# Designing a small helical binder for RibT

The target is RibT, a riboflavin biosynthesis acetyltransferase from Fructobacillus, and the sequence shown may represent one domain of it. The binding site spans several strands and their neighboring helices and loops, mixing nonpolar side chains with polar and charged ones.

Target sequence: MLIPTRPDDEKIVMGLFSLVPELKDLSHLKQVLDLYEQPNFQLFFWQPDQLDSINGLLGFERYRDKVLIVRHLILTPGAPKKATHAQMLTDLQEFYPNMTIMGTLETQTYIDKWRKHYTKPKSYN

The binder is a 64-residue miniprotein that meets this surface with two helices.

Starting sequence: MPSEEDAKEILKMGNDYMFQLRKLKEAEEGGDTPEQKKEINAQKEVVAEKKEEFYEKLDEYLSQ

Predicted starting complex, target first:
Amino acid sequence: MLIPTRPDDEKIVMGLFSLVPELKDLSHLKQVLDLYEQPNFQLFFWQPDQLDSINGLLGFERYRDKVLIVRHLILTPGAPKKATHAQMLTDLQEFYPNMTIMGTLETQTYIDKWRKHYTKPKSYN
Amino acid sequence: MPSEEDAKEILKMGNDYMFQLRKLKEAEEGGDTPEQKKEINAQKEVVAEKKEEFYEKLDEYLSQ
Repeated sequence: MLIPTRPDDEKIVMGLFSLVPELKDLSHLKQVLDLYEQPNFQLFFWQPDQLDSINGLLGFERYRDKVLIVRHLILTPGAPKKATHAQMLTDLQEFYPNMTIMGTLETQTYIDKWRKHYTKPKSYN
Repeated sequence: MPSEEDAKEILKMGNDYMFQLRKLKEAEEGGDTPEQKKEINAQKEVVAEKKEEFYEKLDEYLSQ
């Protein structure tokens, strides 16, 4: 399930971004945080269900109300096995059912893997 | 969905834009001598070009 981040969540957000090796550099991390302050950029926390804790961070750009550009797709190392990048993308697509998901050079591999299986009925998610 | 070739081109243009933006931020942190200011201004122009190319390509795709 996706949970919009709030301004008060900045420490948690920074902690999750620091799981990406290149974002351990504070200068790069500040650049990414500035990116998500722009109007069409969003950060959602992710967790498998309402009884779980936050296990992930999903960062994306909405473009023309037609495309979601997934820029960050992060899971914590201690996340349960049911916590997958594919489940995060399924939740994103269901949150924006009329938009097309695309990635970046860094995330597109996860999008491609997810898309191969998403056309199946949701009864087994 | 874009064709495979269009998808690769869009991803490449987006990466080029973000790469040049990172270079600009690094140059802005290095100081402000006249030589560094000249480099920063040149890099700003490269970033603007790459940003325009990327979003124009997205707009072309979305207008189809």

Every structure and binding outcome described here is computed rather than measured. Each step mutates the running best, which is initially the starting design, and all mutations are in the binder.

## Step 1: L58W

Binder L58, on helix 2, rests against target Y63. As long as L58W is included, the binder is predicted to underperform the running best. The variant has no reliable placement on the target, perhaps because tryptophan needs more room than this position offers.

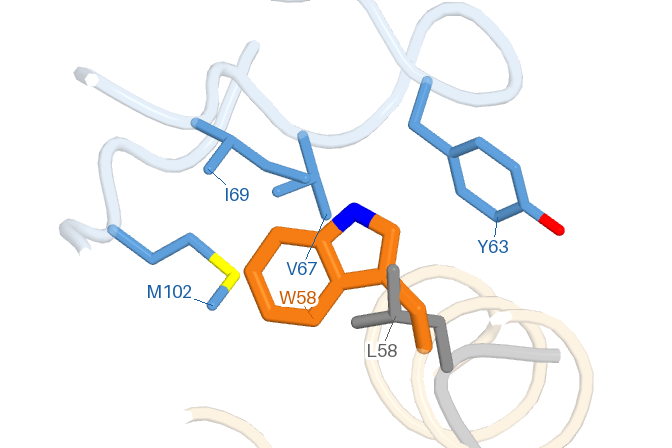
L58W overlaid on the earlier pose, with the old side chain gray, the new one orange, and target Y63, V67, I69 and M102 blue. Here and below, any dashes link polar atoms that lie close in one sampled model; the text follows the consensus of the predictions, so the two can differ.

## Step 2: D59H and L62W

On helix 2, binder D59 hydrogen-bonds to target Y63 and forms a salt bridge with target R64, while binder L62 lies against target Y63, R64, K66 and V67. The computed binding outlook for D59H with L62W is negative. No dependable complex emerges. Lost negative charge or added bulk could each be responsible.

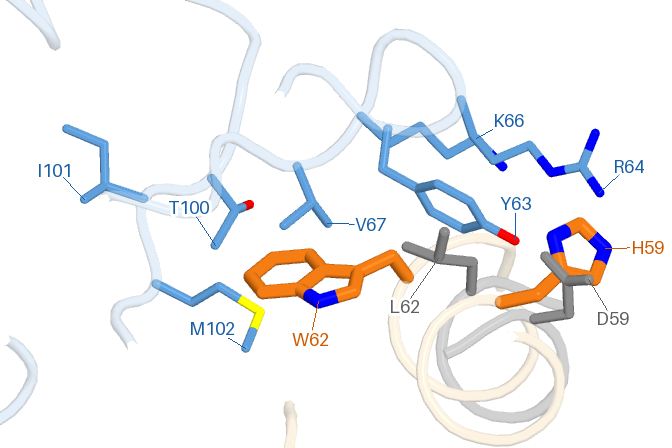
D59H and L62W overlaid on the earlier pose, near target Y63, R64, K66 and V67.

## Step 3: L58V

L58V shortens the binder leucine that touches target Y63. The variant is predicted to be a worse binder than the running best, and its placement is uncertain. Since larger and smaller replacements both lose, the position probably favors leucine's particular size and shape.

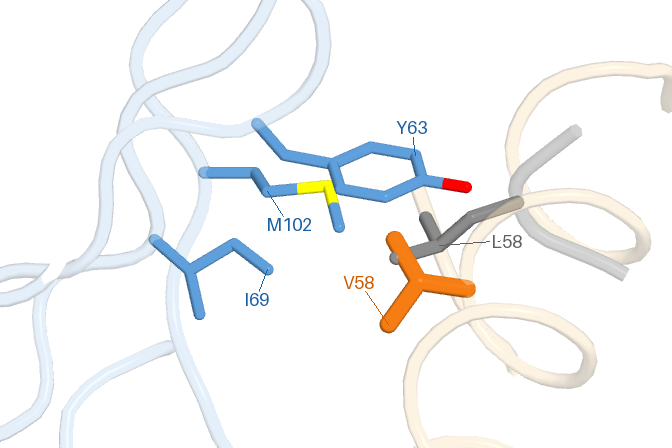
L58V beside target Y63, I69 and M102.

## Step 4: M18V

Binder M18, on helix 1, only grazes target L35 and R71. The M18V variant is expected to bind the target less well. No clear binding arrangement appears, and such light contacts hardly explain the loss. Valine branches close to the backbone and suits helices less well than methionine, which may contribute.

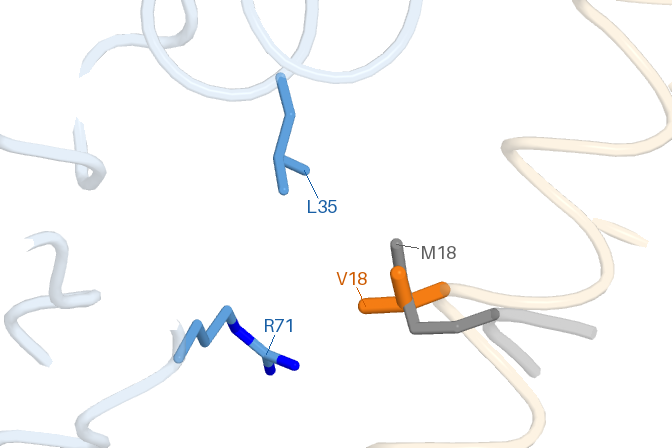
M18V near target L35 and R71.

## Step 5: Y55F

Binder Y55, on helix 2, sits against target E61 and Y63 and hydrogen-bonds to that glutamate. Y55F is predicted to weaken binding, and the variant cannot be placed reliably. Phenylalanine retains the ring but lacks the hydroxyl, suggesting that the hydrogen bond matters.

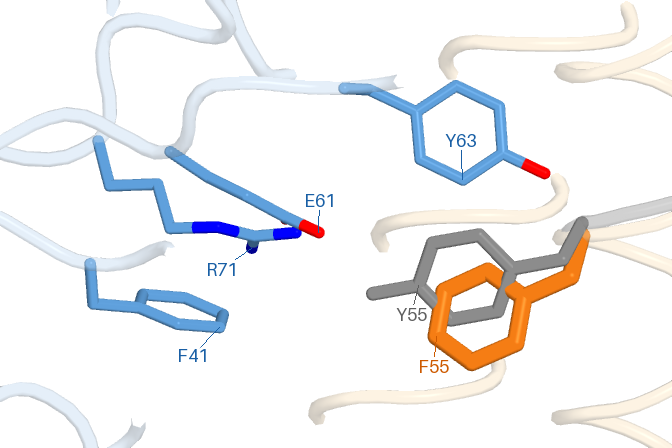
Y55F overlaid on the earlier pose, with target F41, E61, Y63 and R71.

## Step 6: E29D and L58P

Binder E29, on helix 1, hydrogen-bonds to target S27, and binder L58 contacts target Y63. With E29D and L58P present, the binder's modelled hold loosens. The new contacts are unresolved. Proline disrupts helical backbone hydrogen bonding and is the likelier cause, although this pair does not isolate it.

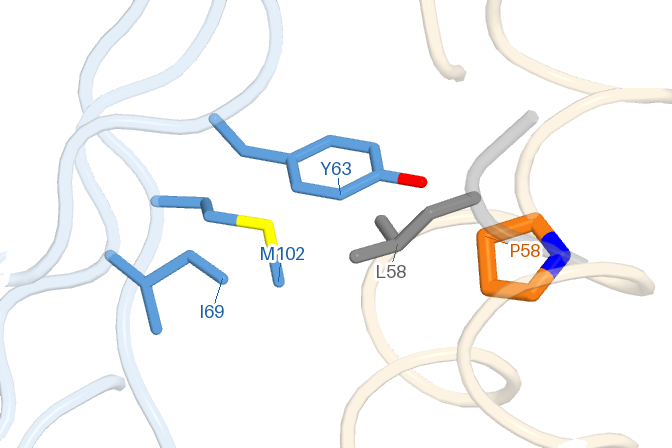
L58P overlaid on the earlier pose, near target Y63, I69 and M102.

## Step 7: D59S

D59S puts a small neutral side chain where the binder's aspartate engages target Y63 and R64. With it included, the binder is expected to fall behind the running best. Its position on the target is uncertain. Serine can hydrogen-bond but cannot form a salt bridge, so aspartate's charge or reach probably matters.

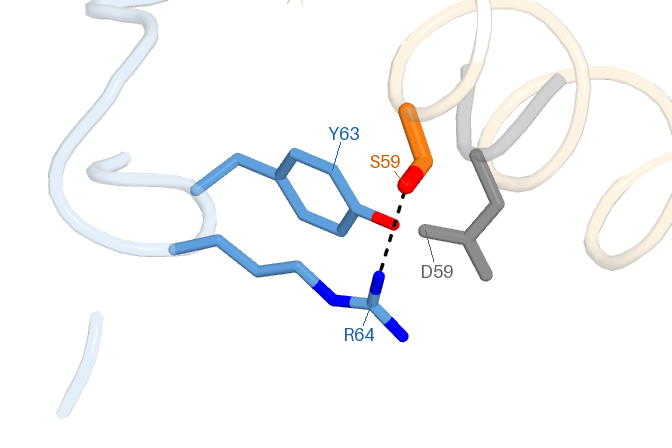
D59S beside target Y63 and R64.

## Step 8: A7L and E29D

On helix 1, binder A7 makes no consistent target contact, while binder E29 hydrogen-bonds to target S27. The predicted binding outlook for A7L with E29D is strongly positive, and both mutations enter the running best.

Binder L7 now nestles against target Q108, and binder M18 settles onto target L35, while binder D29 only brushes target S27. The larger leucine plausibly extends the interface where alanine falls short, but neither mutation can take sole credit.

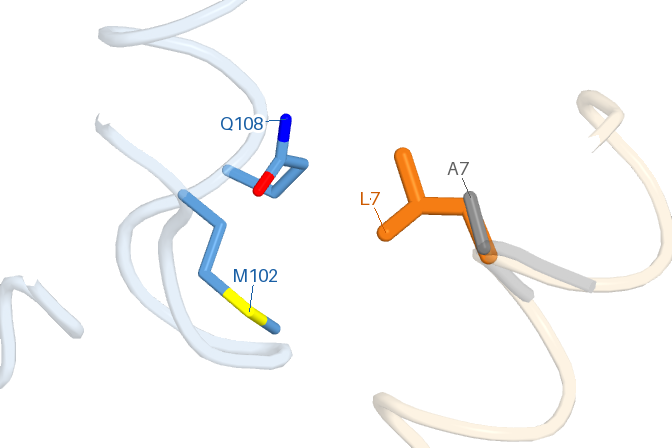
A7L with target M102 and Q108.

## Step 9: Y55Q and L58F

Binder Y55 and L58 both touch target Y63, and the former also hydrogen-bonds to target E61. The variant carrying Y55Q and L58F is modelled as a far worse binder than the running best. No trustworthy arrangement is found. Removing one aromatic ring and introducing another nearby may spoil the fit, though the effects cannot be separated.

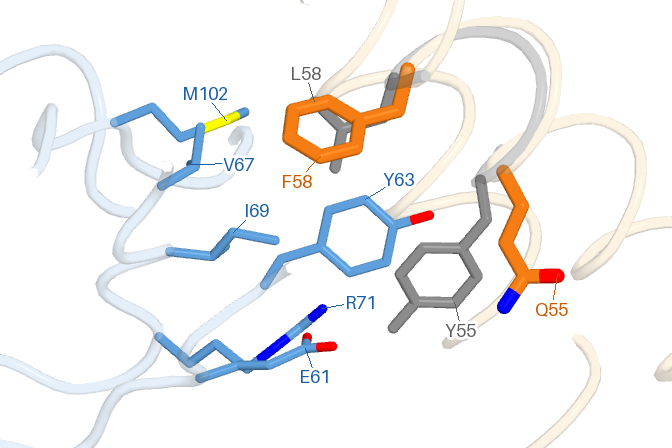
Y55Q and L58F overlaid on the earlier pose, near target E61, Y63, I69 and M102.

## Step 10: L11H and E26N

On helix 1, binder L11 fits against target T104, L105 and Q108, while binder E26 skims target H28 and Q31. With L11H and E26N, the design is predicted to bind much less well.

Yet binder H11 keeps leucine's neighbors and hydrogen-bonds to target Q108 and the backbone of target G103. Binder N26 and R22 hydrogen-bond to target Q31, and binder K25 gains a salt bridge with target D34. These contacts do not explain the loss. One possibility is that the new bonds fail to repay the cost of stripping water from polar groups.

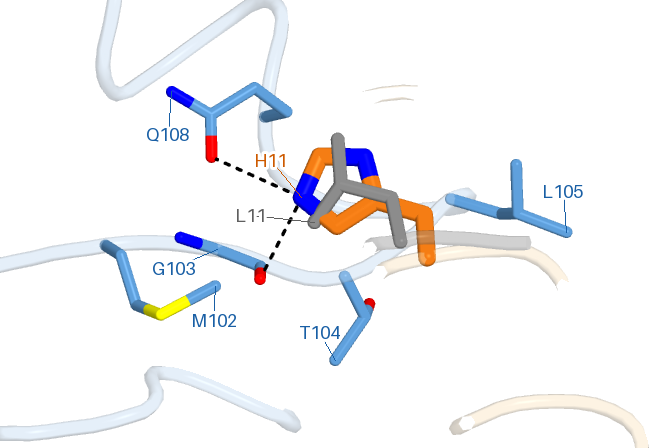
L11H among target G103, T104, L105 and Q108.

## Step 11: L11K and Y17F

L11K replaces the binder leucine facing target T104, L105 and Q108, while Y17F changes a helix 1 residue with no regular target partner. The calculations predict that the pair greatly weakens binding. They yield no reliable complex. A charge in a nonpolar contact is a plausible cause, but Y17F may contribute.

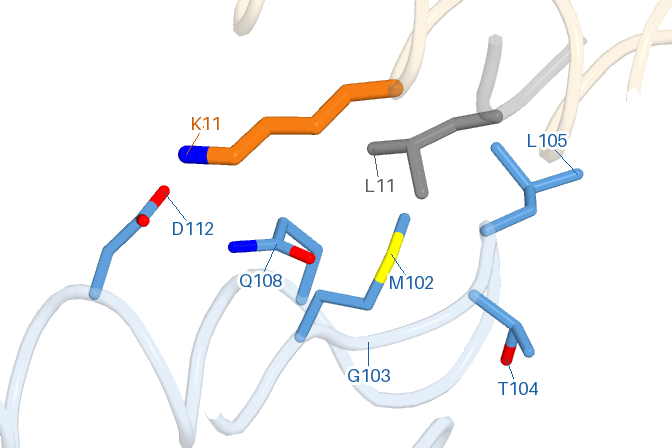
L11K near target T104, L105, Q108 and D112.

## Step 12: L11F

L11F alone changes the same binder leucine, beside target T104, L105 and Q108, while keeping it nonpolar. With phenylalanine present, the binder's hold is expected to loosen sharply. Its placement is unresolved. Hydrophobicity alone appears insufficient, as a broad, flat ring may fit poorly where a branched chain fits well.

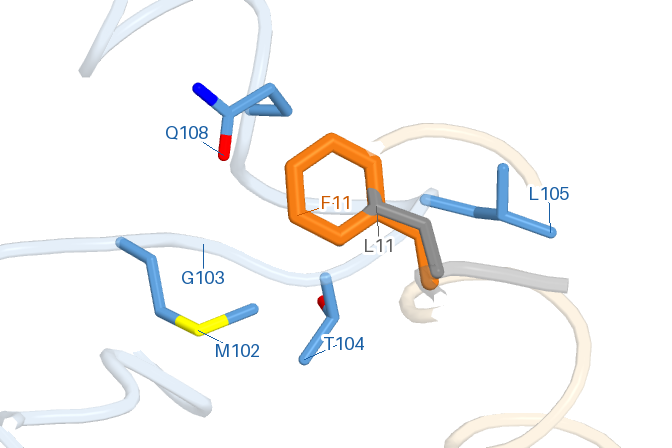
L11F with target M102, T104, L105 and Q108.

## Step 13: L62D

Binder L62, near the end of helix 2, leans on target Y63, R64, K66 and V67. As long as it carries L62D, the binder is predicted to trail the running best by a wide margin. No clear pose results. Despite the nearby positive charges, this patch probably favors nonpolar contact, which the carbon chains of arginine and lysine can also provide.

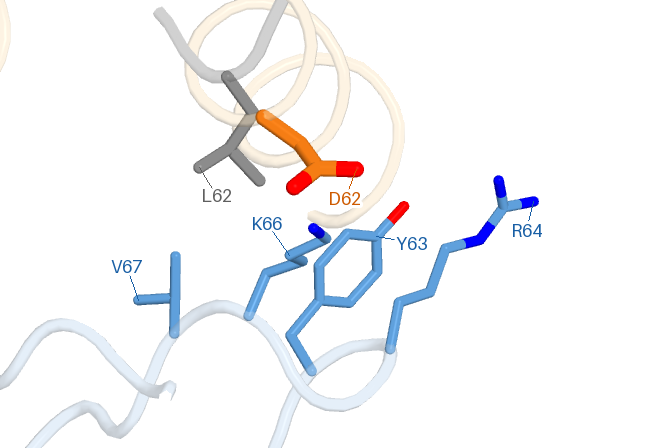
L62D beside target Y63, R64, K66 and V67.

## Step 14: R22Q and Y55I

Binder R22, on helix 1, lies against target H28, while binder Y55 engages target E61 and Y63. The modelled binding outlook for R22Q with Y55I is strongly negative, and the geometry is uncertain. Isoleucine lacks tyrosine's hydroxyl and ring, so the loss agrees with step 5, although R22Q could share responsibility.

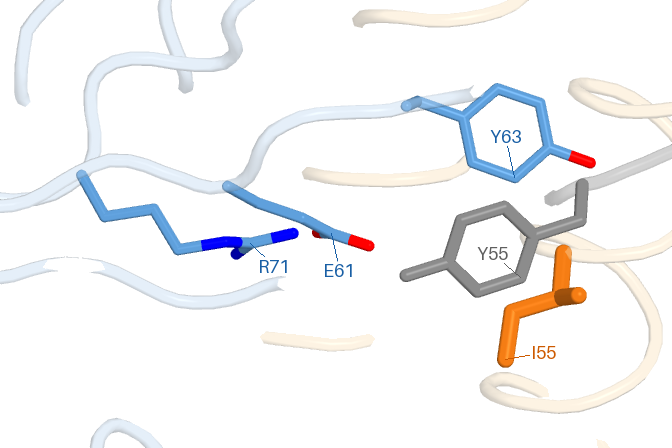
Y55I near target E61, Y63 and R71.

## Step 15: G14D

Binder G14, on helix 1, has no lasting contact with the target. The G14D variant is predicted to be a better binder and becomes the running best, retaining A7L and E29D.

Binder D14 forms a salt bridge with target R71, and binder D29 gains a hydrogen bond to target S27. The gain belongs to this single mutation and probably reflects the new charge pairing. Replacing flexible glycine may also steady the helix.

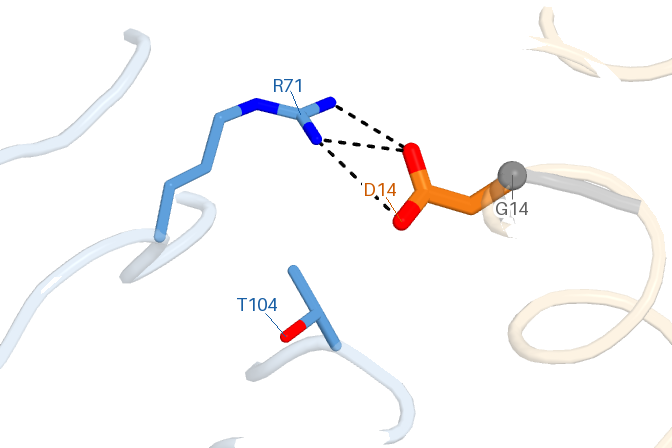
G14D with target R71 and T104.

## Step 16: D6E

Binder D6, early in helix 1, has no consistent target partner. The D6E variant is expected to bind about equally well, so the running best is unchanged. Binder E6 also lacks a regular contact, although binder L62 now rests on target R64. Keeping the same charge outside the interface probably disturbs little.

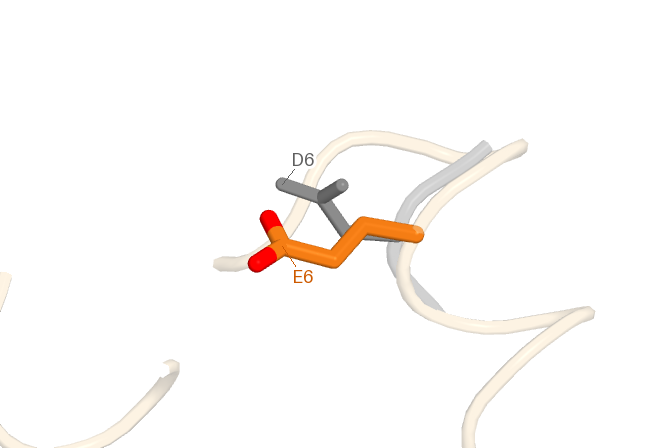
D6E, with no target residue close enough to be drawn.

## Step 17: L58V and D59W

Binder L58 and D59 both contact target Y63, and the aspartate also pairs with target R64. Together, L58V and D59W are predicted to weaken binding greatly. The complex cannot be modelled with confidence. L58V already loses alone in an earlier design, and exchanging a salt-bridging residue for bulky tryptophan may compound the damage.

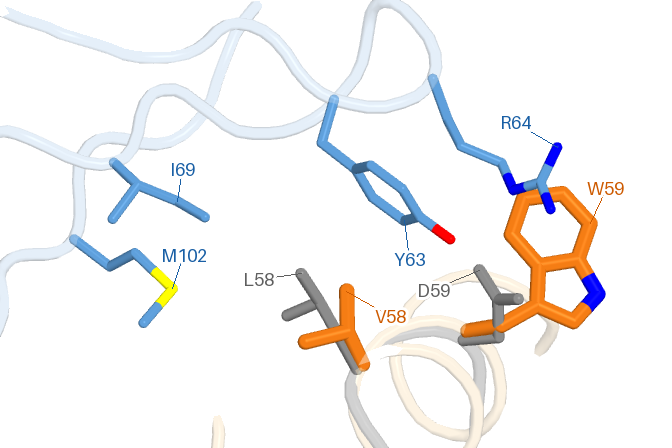
L58V and D59W overlaid on the earlier pose, with target Y63, R64, I69 and M102.

## Step 18: D14E and F54I

Binder D14 pairs with target R71, while binder F54, on helix 2, lightly contacts target I69 and R71. When D14E and F54I are present, the computed hold loosens considerably. No dependable placement remains. Glutamate may be too long for the salt bridge, or the phenylalanine ring may support the binder's shape, and this step cannot distinguish the two.

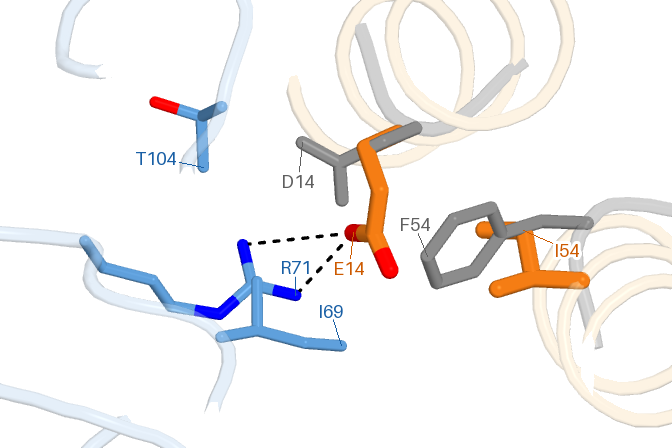
D14E and F54I near target I69, R71 and T104.

## Step 19: L21A

Binder L21, on helix 1, just reaches target L35. With L21A included, the binder is predicted to track the running best closely, and the mutation is not kept. Binder A21 grazes target Q31, and binder L62 gains contact with target R64. The leucine at position 21 seems to contribute little to the interface.

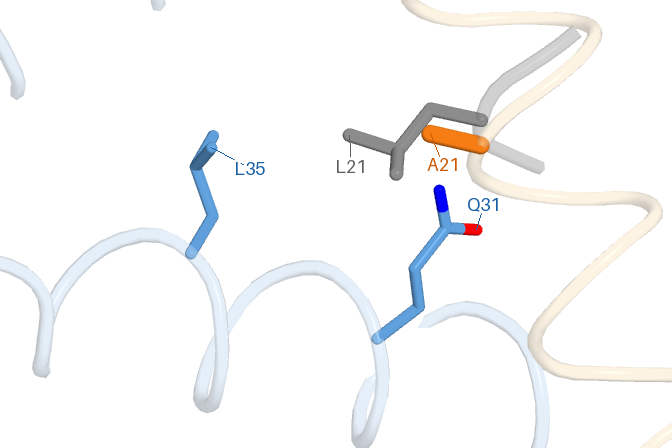
L21A near target Q31 and L35.

## The final design

The overall best carries A7L, G14D and E29D. It is predicted to bind far better than the starting design, and its interface is modelled with confidence.

Final sequence: MPSEEDLKEILKMDNDYMFQLRKLKEAEDGGDTPEQKKEINAQKEVVAEKKEEFYEKLDEYLSQ

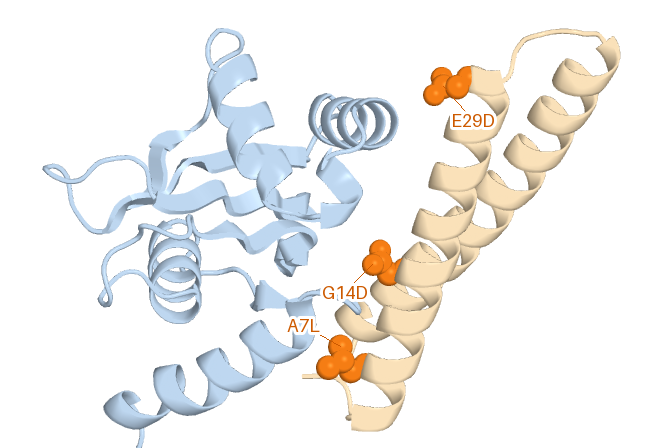
The final complex, with the target pale blue, the binder pale orange, and the side chains changed by A7L, G14D and E29D as orange spheres.

## What RibT wants from a binder

On helix 1, the predictions favor leucine at binder position 11, against target T104, L105 and Q108, and aspartate at position 14, opposite target R71. Binder L7, touching target Q108, and binder D29, bonding to target S27, are favored as a pair. Binder N15, R22 and K25 add contacts with target L105, H28 and Q31, respectively, though none is tested alone.

On helix 2, the favored side chains surround target Y63. Binder position 55 calls for tyrosine, whose hydroxyl reaches target E61, and position 59 for aspartate, which pairs with target R64. Leucines at binder positions 58 and 62 supply nonpolar packing.

Binder positions 6 and 21 tolerate the substitutions tried, but the loss with M18V cautions that a light contact does not guarantee freedom to mutate. Above all, the predictions argue against resizing the binder's leucines at 11 and 58, placing an acidic residue at 62, or removing the hydroxyl at 55 or the negative charge at 59.